# Minibinder against the giant hemoglobin AIII chain: design rounds

Target, giant hemoglobin AIII chain: YECGPLQRLKVKRQWAEAYGSGNDREEFGHFIWTHVFKDAPSARDLFKRVRGDNIHTPAFRAHATRVLGGLDMCIALLDDEGVLNTQLAHLASQHSSRGVSAAQYDVVEHSVMMGVEHEIGQNVFDKDAWQACLDVITGGIQGN

Starting design, an 87-residue minibinder: SAYIKIREWYRAVNLFLFFFEDSLSDEQAKLLYGFLNLIEEGEYEEAKKVLKELIKKLKEDPDNEDIKFLVEVLAEFKEDIEEVINQ

This is the structural model for those sequences.
């Protein structure tokens, strides 16, 4: 997989379509949260029984806005390597003391790609470009 | 199998952290990340010990709905860890 100049522009375009603006961004966060258990079926029933309305709280909306907004900033910078690398170094310094593993970042990458694919469609979604460019972002956050 | 369920819980808790890390104190977050790292390494006996302390610390915040949810998830996770240990 390659995250070259053409892939970076494609990821930025597909992200803008999937993430949208206003209510589209909230719906994107709702999708990721509610479908996180697609790969965890045994946990799905507990999640629905206990926290079915959690995604509608101001607390969840604030959390989702901060996290997805941070990702949105990194994607916006994919065509500006110097600024992107500076931002990734800043994020790496914030996360270095928490002990977050590469495997944990892979879970997040998969969930984001599922969200984008859902919003723009399987035939449009460029999985290879997304995997490669998300690896650049999460690798930079890990200090790579 | 219980190993499959452990992988599913690992993913669920990681995504909880992705959205809700700010709801945790620094100590709670450190314990939770430490627990997940032990699960990732297959160190289930040690993970169970850390999880016991983690659940105790989380229950000190009884009115936080995000924490209540996490405690319920971790209780189910603990049962599947115990099943693996006892095999």
């Amino acid at each position: 997989y390659e995250c070259g100049p053409l892939q970076r522009l494609k990821v930025k375009r597909q992200w803008a379509e999937a993430y949208g603006s206003g209510n589209d961004r909230e719906e994107f966060g709702h999708f990721i949260w509610t479908h996180v258990f697609k790969d965890a079926p045994s946990a799905r029933d507990l999640f629905k029984r206990v926290r079915g309305d959690n995604i509608h709280t101001p607390a969840f909306r604030a959390h989702a806005t901060r996290v997805l907004g941070g990702l949105d900033m990194c994607i916006a910078l994919l065509d500006d390597e110097g600024v992107l690398n500076t931002q990734l170094a800043h994020l790496a310094s914030q996360h270095s003391s928490r002990g977050v593993s590469a495997a944990q970042y892979d879970v997040v990458e998969h969930s984001v790609m599922m969200g984008v694919e859902h919003e723009i469609g399987q035939n449009v979604f460029d999985k290879d470009a997304w995997q490669a460019c998300l690896d650049v972002i999460t690798g930079g956050i890990q200090g790579n | 199998s219980a190993y499959i369920k452990i992988r599913e819980w690992y993913r669920a808790v990681n995504l909880f952290l992705f959205f809700f890390e700010d709801s945790l104190s620094d100590e709670q977050a450190k314990l939770l990340y430490g627990f997940l790292n032990l699960i990732e390494e297959g160190e289930y006996e040690e993970a169970k010990k850390v999880l016991k302390e983690l659940i105790k610390k989380l229950k000190e915040d009884p009115d936080n709905e995000d924490i209540k949810f996490l405690v319920e998830v971790l209780a189910e996770f603990k049962e599947d860890i115990e099943e693996v240990i006892n095999q």

Giant hemoglobins are large extracellular oxygen carriers found in annelid worms and some of their relatives. The site studied here is mostly helical. Its greasy part includes Trp33, Val36, Leu46, Phe47, Phe60, Val67, Val107 and Val108. Around these lie polar and charged residues such as Ser42, Arg49, His63, Arg66 and Gln104, plus two loop stretches, Val50-Arg51 and Ser97-Ser101.

The structures are computed models, and each statement about affinity is a prediction drawn from how a structure prediction model rated the interface; nothing here is measured. The starting design has no reliably predicted placement on the target. Each round edits the best design so far, called the reference.

## Round 1: Y10F + V73I

Together, Y10F in helix 1 and V73I in helix 4 are expected to leave affinity about unchanged, so the starting design remains the reference. Both substitutions are conservative: one removes a hydroxyl, the other adds a methylene. Neither version is placed reliably on the target, so there are no contacts from which to explain the result.

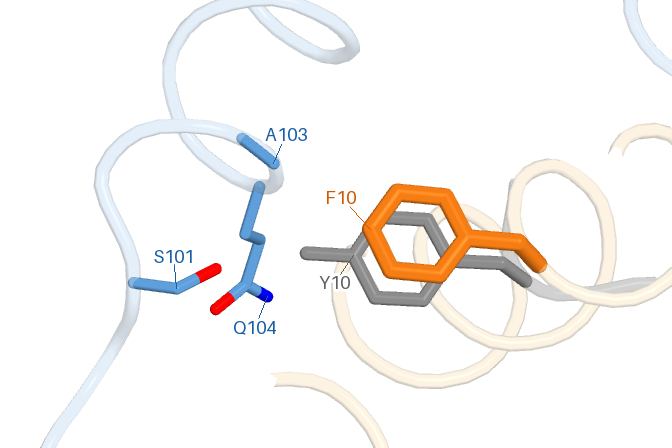
Y10F in helix 1, with the old side chain gray, the new one orange and target residues Ser101, Ala103 and Gln104 blue. In every panel, a dashed line is a polar contact in that particular model; the text follows the consensus of the predictions, so the two can differ.

## Round 2: N14T

This single substitution in the middle of helix 1 is expected to enhance affinity, and N14T becomes the reference. The binder now has a trusted placement, in which Thr14 rests against the target's Gln104 and Val107. Threonine pairs a methyl group with a hydroxyl, which plausibly suits a neighborhood that is part greasy, part polar. Asn14 has no reliable contacts to compare.

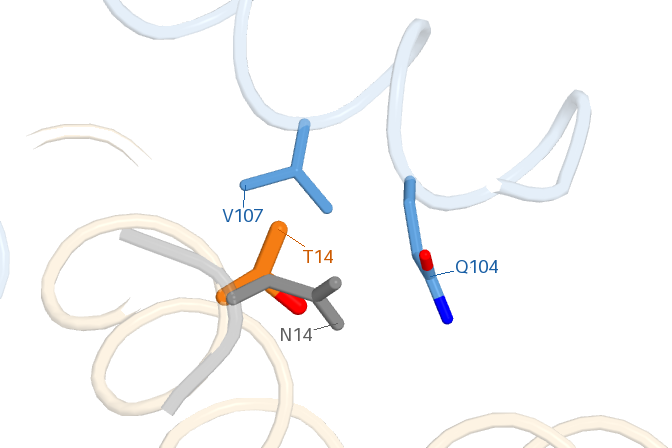
N14T beside target residues Gln104 and Val107.

## Round 3: F19E + E76S

F19E in helix 1 and E76S in helix 4 are together expected to reduce affinity, so the reference stands. In the reference, Phe19 packs against the target's Ile32, Phe60, His63 and Ala64, while Glu76 lies along Leu46. With both changed, the model no longer finds a dependable placement. Putting a charge where an aromatic ring met greasy residues is a likely contributor, but the round does not separate the two edits.

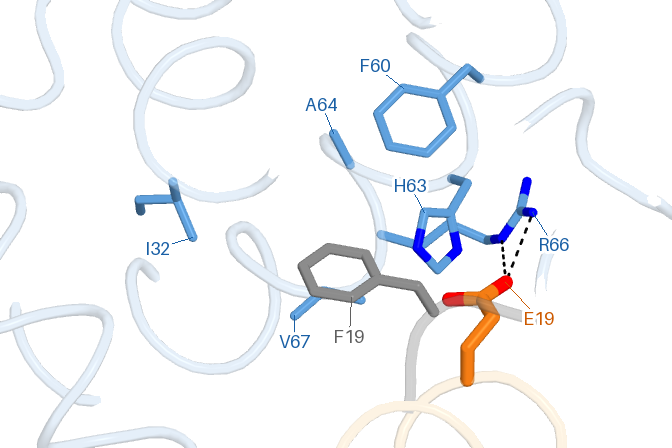
F19E, with target residues Ile32, Phe60, His63, Ala64, Arg66 and Val67.

## Round 4: R11A + L36F

The pairing of R11A in helix 1 with L36F in helix 2 is expected to reduce affinity; the reference does not change. Before the edits, Arg11 packs on the target's Val107 and Leu36 on Gln104. Afterward the placement is lost. Alanine is too short to replace much of arginine's reach, and phenylalanine is bulkier than leucine, so either could be responsible.

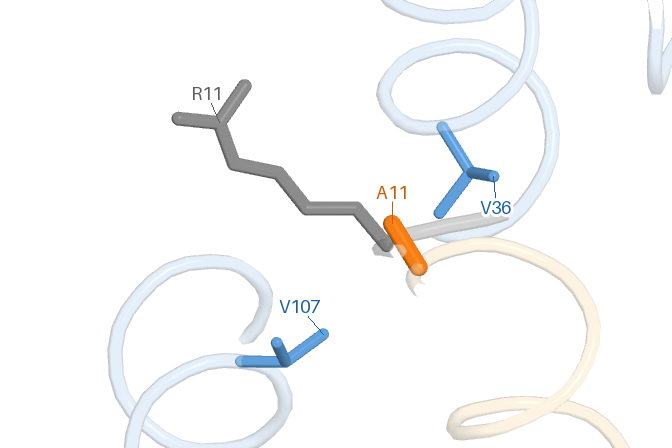
R11A near target residues Val36 and Val107.

## Round 5: F16W + F18T + S23H

These three helix 1 substitutions are jointly expected to reduce affinity, and the reference is kept. Phe16 had packed on the target's Trp33, and Phe18 on Val100, Tyr105 and Val108; Ser23 only grazed His63. None of the replacements has a reliable contact. Threonine offers far less greasy surface than phenylalanine, a plausible part of the loss, though the larger Trp16 and His23 may also matter.

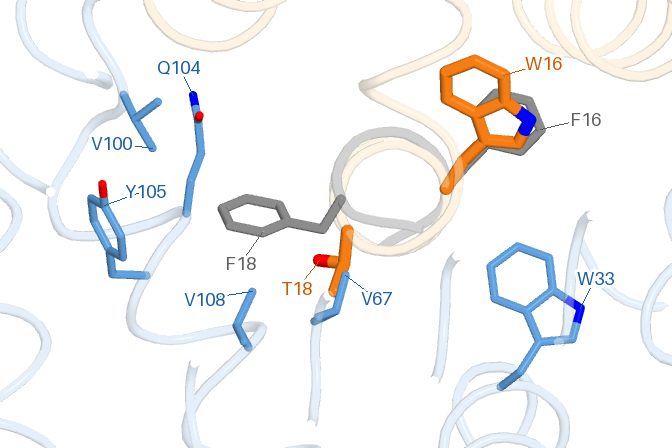
F16W and F18T, with target residues Trp33, Val67, Val100, Gln104, Tyr105 and Val108.

## Round 6: L15F + Y33L

L15F in helix 1 plus Y33L in helix 2 is expected to reduce affinity, leaving the reference in place. Leu15 sits among the target's Trp33, Val36, Val107 and Val108, and Tyr33 packs on Val100. The edited design has no dependable placement. Leu15 is already well surrounded, so a bulkier ring may not fit there; losing the aromatic ring at position 33 is another possible cause.

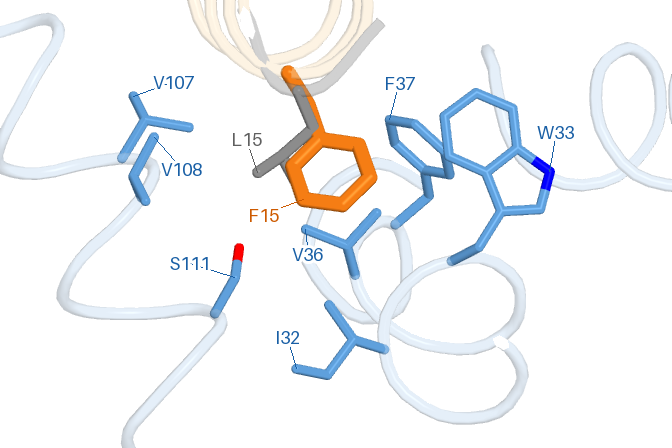
L15F, with target residues Ile32, Trp33, Val36, Phe37, Val107, Val108 and Ser111.

## Round 7: D66F + V73I

Both substitutions are in helix 4, and together they are expected to enhance affinity; the reference now carries D66F and V73I. Asp66 had only grazed the target's Asn54, whereas Phe66 packs on Asn54, Ala59 and Phe60. Ile73 turns a light touch on Leu46 into real packing. Nearby, Trp9 gains Ser42 and Phe69 gains Leu46, while Leu15 gives up Trp33. Added greasy surface is the likely reason, with the credit shared between the edits.

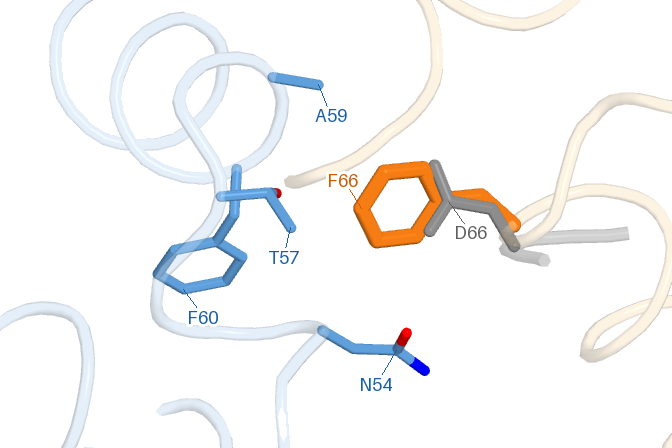
D66F, with target residues Asn54, Thr57, Ala59 and Phe60.

## Round 8: E8D + F20L

E8D and F20L, both in helix 1, are together expected to reduce affinity, and the reference holds. Glu8 packs on the target's Ala40 and Pro41 and hydrogen-bonds to Ser42, at both its backbone and its side chain. Phe20 packs on Trp33, Phe60 and His63. No reliable placement survives the edits. Aspartate keeps the charge but is shorter, so it may not reach Ser42; the smaller Leu20 could also contribute.

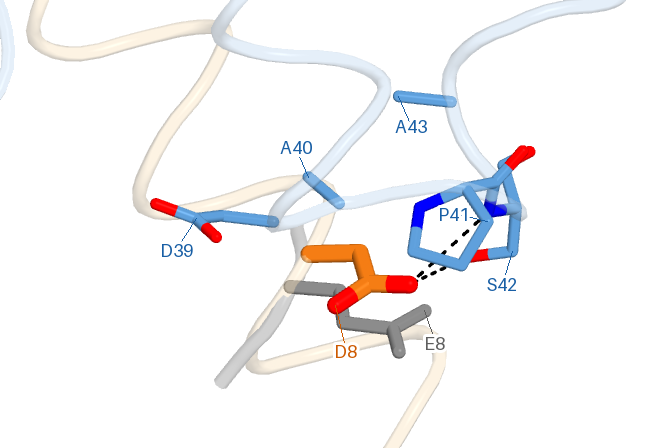
E8D, with target residues Asp39, Ala40, Pro41, Ser42 and Ala43.

## Round 9: D22Y + F69W

D22Y, near the end of helix 1, and F69W in helix 4 are jointly expected to reduce affinity, so the reference is unchanged. Asp22 forms a salt bridge with the target's Arg66; Tyr22 merely brushes Arg66, His63 and Arg98. Trp69 still packs on Phe47 and Val50 and adds Asn54, but loses Trp33, Phe37 and Leu46. The missing negative charge opposite Arg66 is a reasonable explanation, though the changed packing at position 69 could count too.

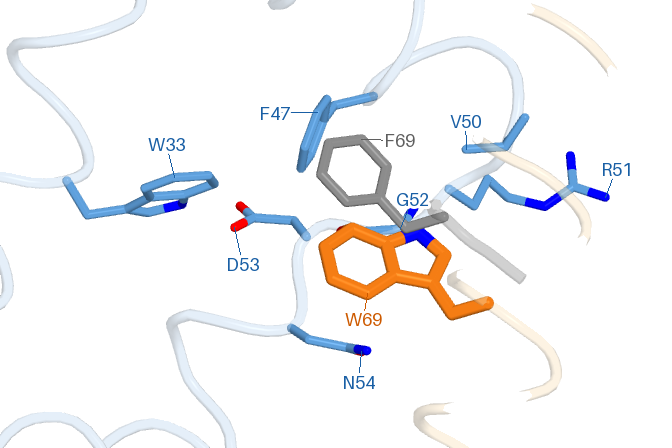
F69W, with target residues Trp33, Phe47, Val50, Arg51, Gly52, Asp53 and Asn54.

## Round 10: W9A + R11V

This helix 1 pair is expected to enhance affinity, and W9A and R11V join the reference. Locally, contacts shrink: Trp9 had packed on the target's Ser42, Ala43 and Leu46, and Arg11 on Val107 with a hydrogen bond to the backbone of Asp39, while the replacements touch the target only lightly. Elsewhere, Ala12 and Phe16 gain Phe47 and Leu15 regains Trp33, but Leu15, Phe19 and Phe20 each lose a partner. Less bulk may let the helix settle better, yet the contacts do not settle the question.

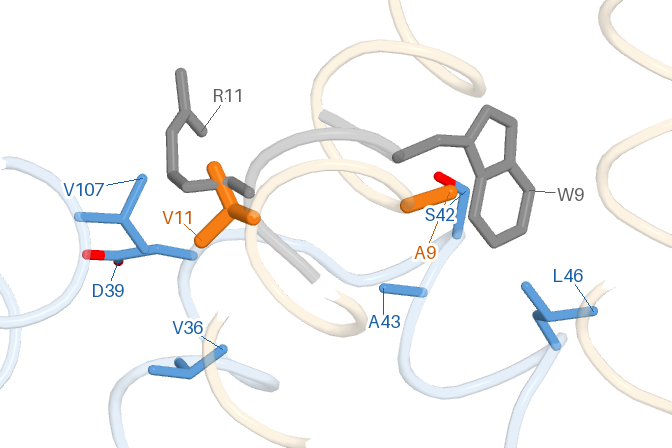
W9A and R11V, with target residues Val36, Asp39, Ser42, Ala43, Leu46 and Val107.

## Round 11: S23I + P62E + E76A

Combining S23I in helix 1, P62E in a loop and E76A in helix 4 is expected to reduce affinity strongly; the reference stays put. Ser23 loses its hydrogen bond to the target's His63, and Ile23 only skims that residue. Position 62 has no steady target contact either way. Ala76 still packs on Leu46, but the salt bridge from Glu76 to Arg49 is gone. Losing these polar partners fits the drop, without showing which edit matters most.

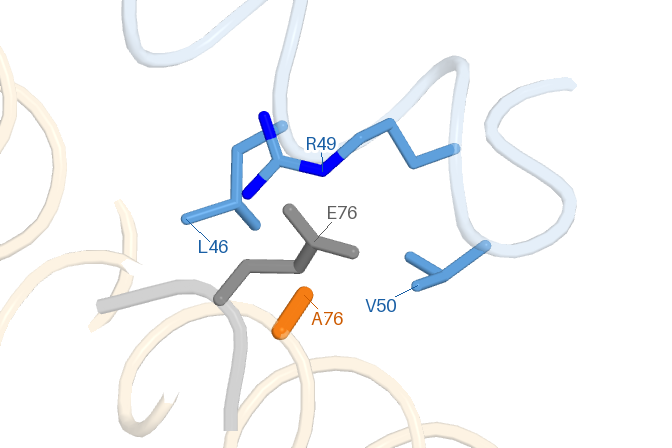
E76A, with target residues Leu46, Arg49 and Val50.

## Round 12: F18M + E72Q

F18M in helix 1 with E72Q in helix 4 is expected to reduce affinity by a large margin, and the reference is retained. Phe18 packs on the target's Val100, Gln104, Tyr105 and Val108; Met18 keeps Val108 and picks up Val67 but misses the other three. Glu72 had packed on Val50, whereas Gln72 just grazes Leu46. Methionine is greasy but not aromatic, so it may be a poor stand-in here, though the lost charge at position 72 may matter as well.

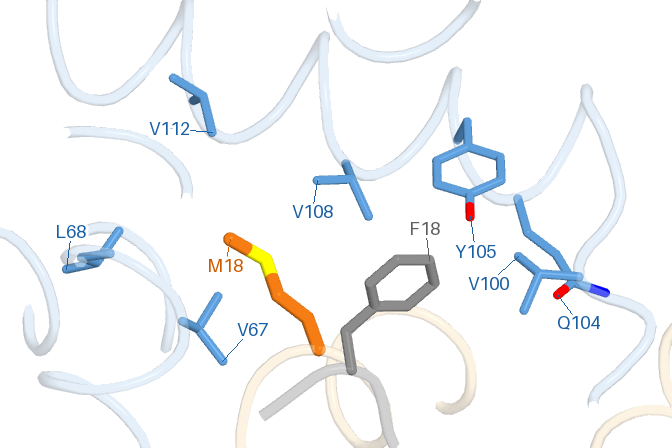
F18M, with target residues Val67, Leu68, Val100, Gln104, Tyr105, Val108 and Val112.

## Round 13: N37S + E65D + F69E

N37S in helix 2, with E65D and F69E in helix 4, is expected to reduce affinity, so the reference carries on. Ser37 gains a hydrogen bond to the target's Gln104, and position 65 still barely meets Asn54. Phe69 had packed on Phe47, Val50, Arg51 and Asn54; Glu69 keeps Val50 and forms a salt bridge with Arg49. That new charge pair may not repay the greasy packing lost against Phe47, although three edits changed at once.

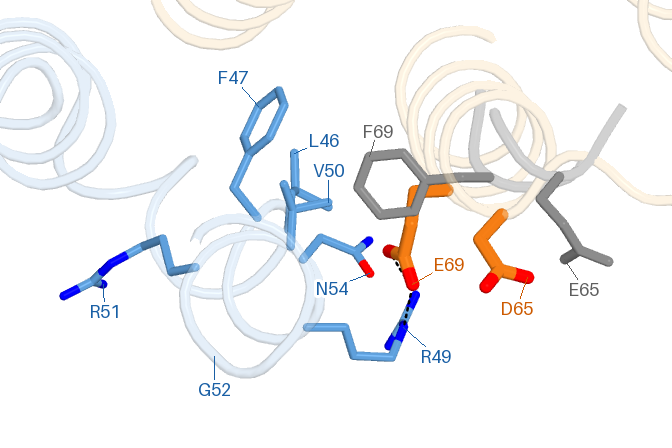
E65D and F69E, with target residues Leu46, Phe47, Arg49, Val50, Arg51, Gly52 and Asn54.

## Round 14: A12V

On its own, this helix 1 substitution is expected to reduce affinity, and the reference is kept. Ala12 packs on the target's Phe47. Val12 instead touches Trp33, Val36, Ala40 and Ala43 only lightly, while Phe16 loses both Phe47 and Phe60 and Phe18 loses Val100. Two extra methyl groups probably crowd a tight spot and disturb the neighboring phenylalanines.

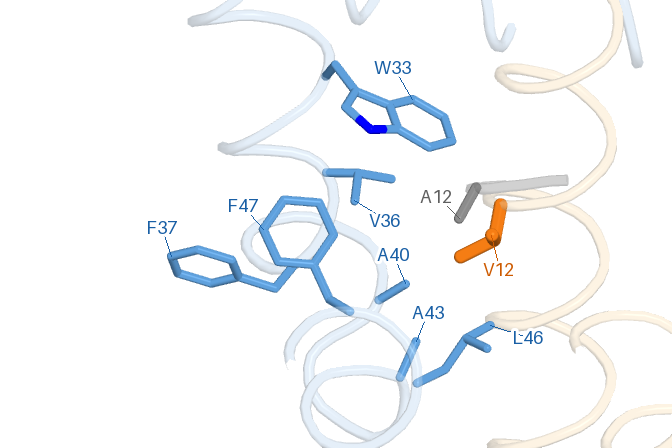
A12V, with target residues Trp33, Val36, Phe37, Ala40, Ala43, Leu46 and Phe47.

## Round 15: Y3E + F16I + K52E

Y3E and F16I in helix 1, together with K52E in helix 3, are expected to enhance affinity, and all three enter the reference. Ile16 still packs on the target's Trp33 and Phe47 but gives up Phe60. Positions 3 and 52 have no steady target contact before or after. Elsewhere, Val11 and Leu15 gain Val107 and Phe19 gains Leu68, while Phe18 loses Gln104 and Phe69 loses Val50. Isoleucine is evidently greasy enough to keep the main contacts in this model, but the source of the gain is unclear.

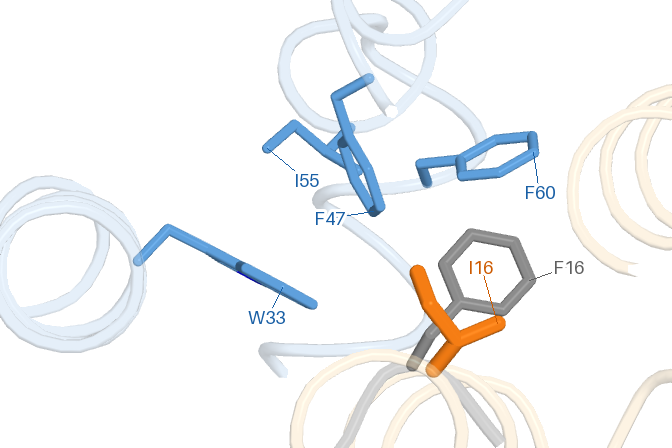
F16I, with target residues Trp33, Phe47, Ile55 and Phe60.

## Round 16: I4E + F20L

I4E and F20L, both in helix 1, are expected to leave affinity essentially level, and the reference is not replaced. Position 4 brushes the target's Ser42 with either side chain. Leu20 packs on Phe60 and His63, just as Phe20 does, so a greasy side chain without a ring appears sufficient here. This makes F20L a less likely culprit in round 8, although the reference has since changed.

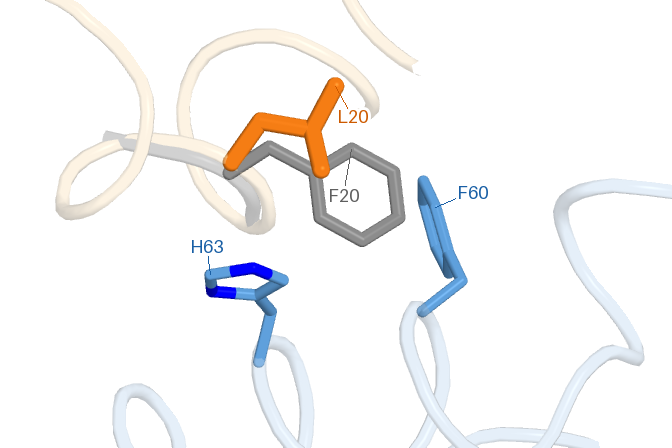
F20L beside target residues Phe60 and His63.

## Round 17: A9E + K30Y + K68M

A9E in helix 1, K30Y in helix 2 and K68M in helix 4 are together expected to reduce affinity sharply; the reference remains. Glu9 gains packing on the target's Ser42 and Leu46, and Tyr30 keeps Arg98 and adds Gly99. Met68 loses only a light touch on Arg51. Elsewhere, Val11 loses Val107, Phe19 loses Leu68 and Glu40 loses a hydrogen bond to Ser101. The contacts at the edited positions do not account for so large a drop.

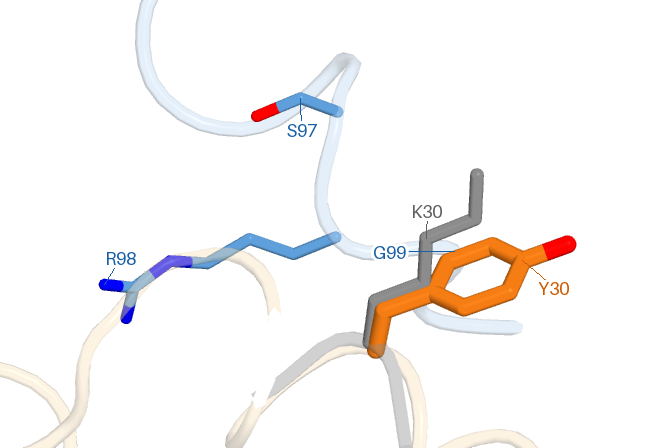
K30Y, with target residues Ser97, Arg98 and Gly99.

## Round 18: E65S + E72L + F77Y

These three helix 4 substitutions are expected to reduce affinity greatly, and the reference is unchanged. Glu65 and Glu72 both form salt bridges with the target's Arg51, and Glu72 also hydrogen-bonds to that residue's backbone. Ser65 hydrogen-bonds to Asn54 instead, and Leu72 packs on Leu46. Position 77 makes only light contact either way. Removing two negative charges opposite an arginine is the likeliest reason, though their shares cannot be separated.

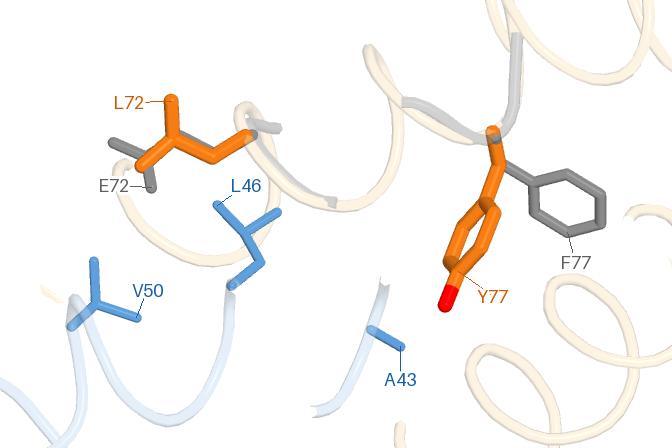
E72L and F77Y, with the old binder laid onto the new pose and target residues Ala43, Leu46 and Val50.

## The best design

The overall best is the round 15 design, which carries Y3E, W9A, R11V, N14T, F16I, K52E, D66F and V73I. Its affinity is expected to be far higher than that of the starting design.

Final design: SAEIKIREAYVAVTLILFFFEDSLSDEQAKLLYGFLNLIEEGEYEEAKKVLEELIKKLKEDPDNEFIKFLVEILAEFKEDIEEVINQ

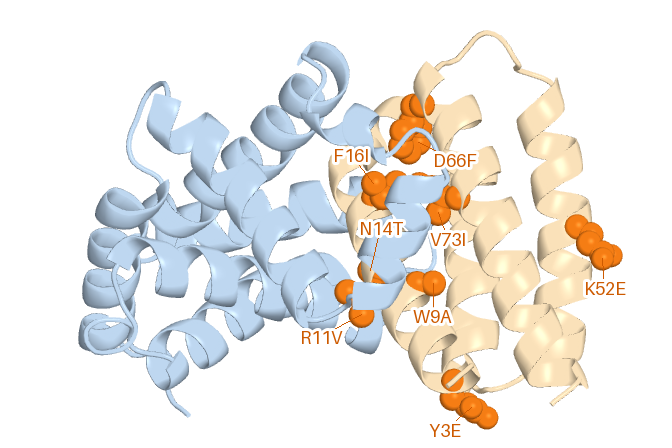
The whole modelled complex, with the target pale blue, the binder pale orange and the side chains that differ from the start shown as orange spheres.

## What this target wants from a binder

The predictions favor a greasy face on helix 1. Leu15 sits among Trp33, Val36, Val107, Val108 and Ser111, and Phe19 meets Ile32, Trp33, Ala64, Val67 and Leu68. Phe18 packs on Val108, and both its replacements appear in weaker designs. Position 16 accepts isoleucine, and position 20 seems to accept phenylalanine or leucine. Position 12 should stay small: A12V, tested alone, is predicted to hurt. Thr14, also tested alone, is predicted to help beside Gln104 and Val107.

Around that face, acidic side chains suit the target's arginines: Asp22 for Arg66, Glu65 and Glu72 for Arg51, and Glu76 for Arg49. Glu8 answers Ser42 and Ser23 answers His63. Every round that removes one of these polar groups is predicted to do worse, though always with other edits present. On helix 4, Phe69 and Ile73 cover Phe47 and Leu46, and a greasy residue looks preferable to a charged one at position 69.

What to avoid, then, is charge in the greasy center, extra bulk at position 12 and the loss of acids facing arginines. More contact is not always better: W9A + R11V trims local contacts and is still predicted to help.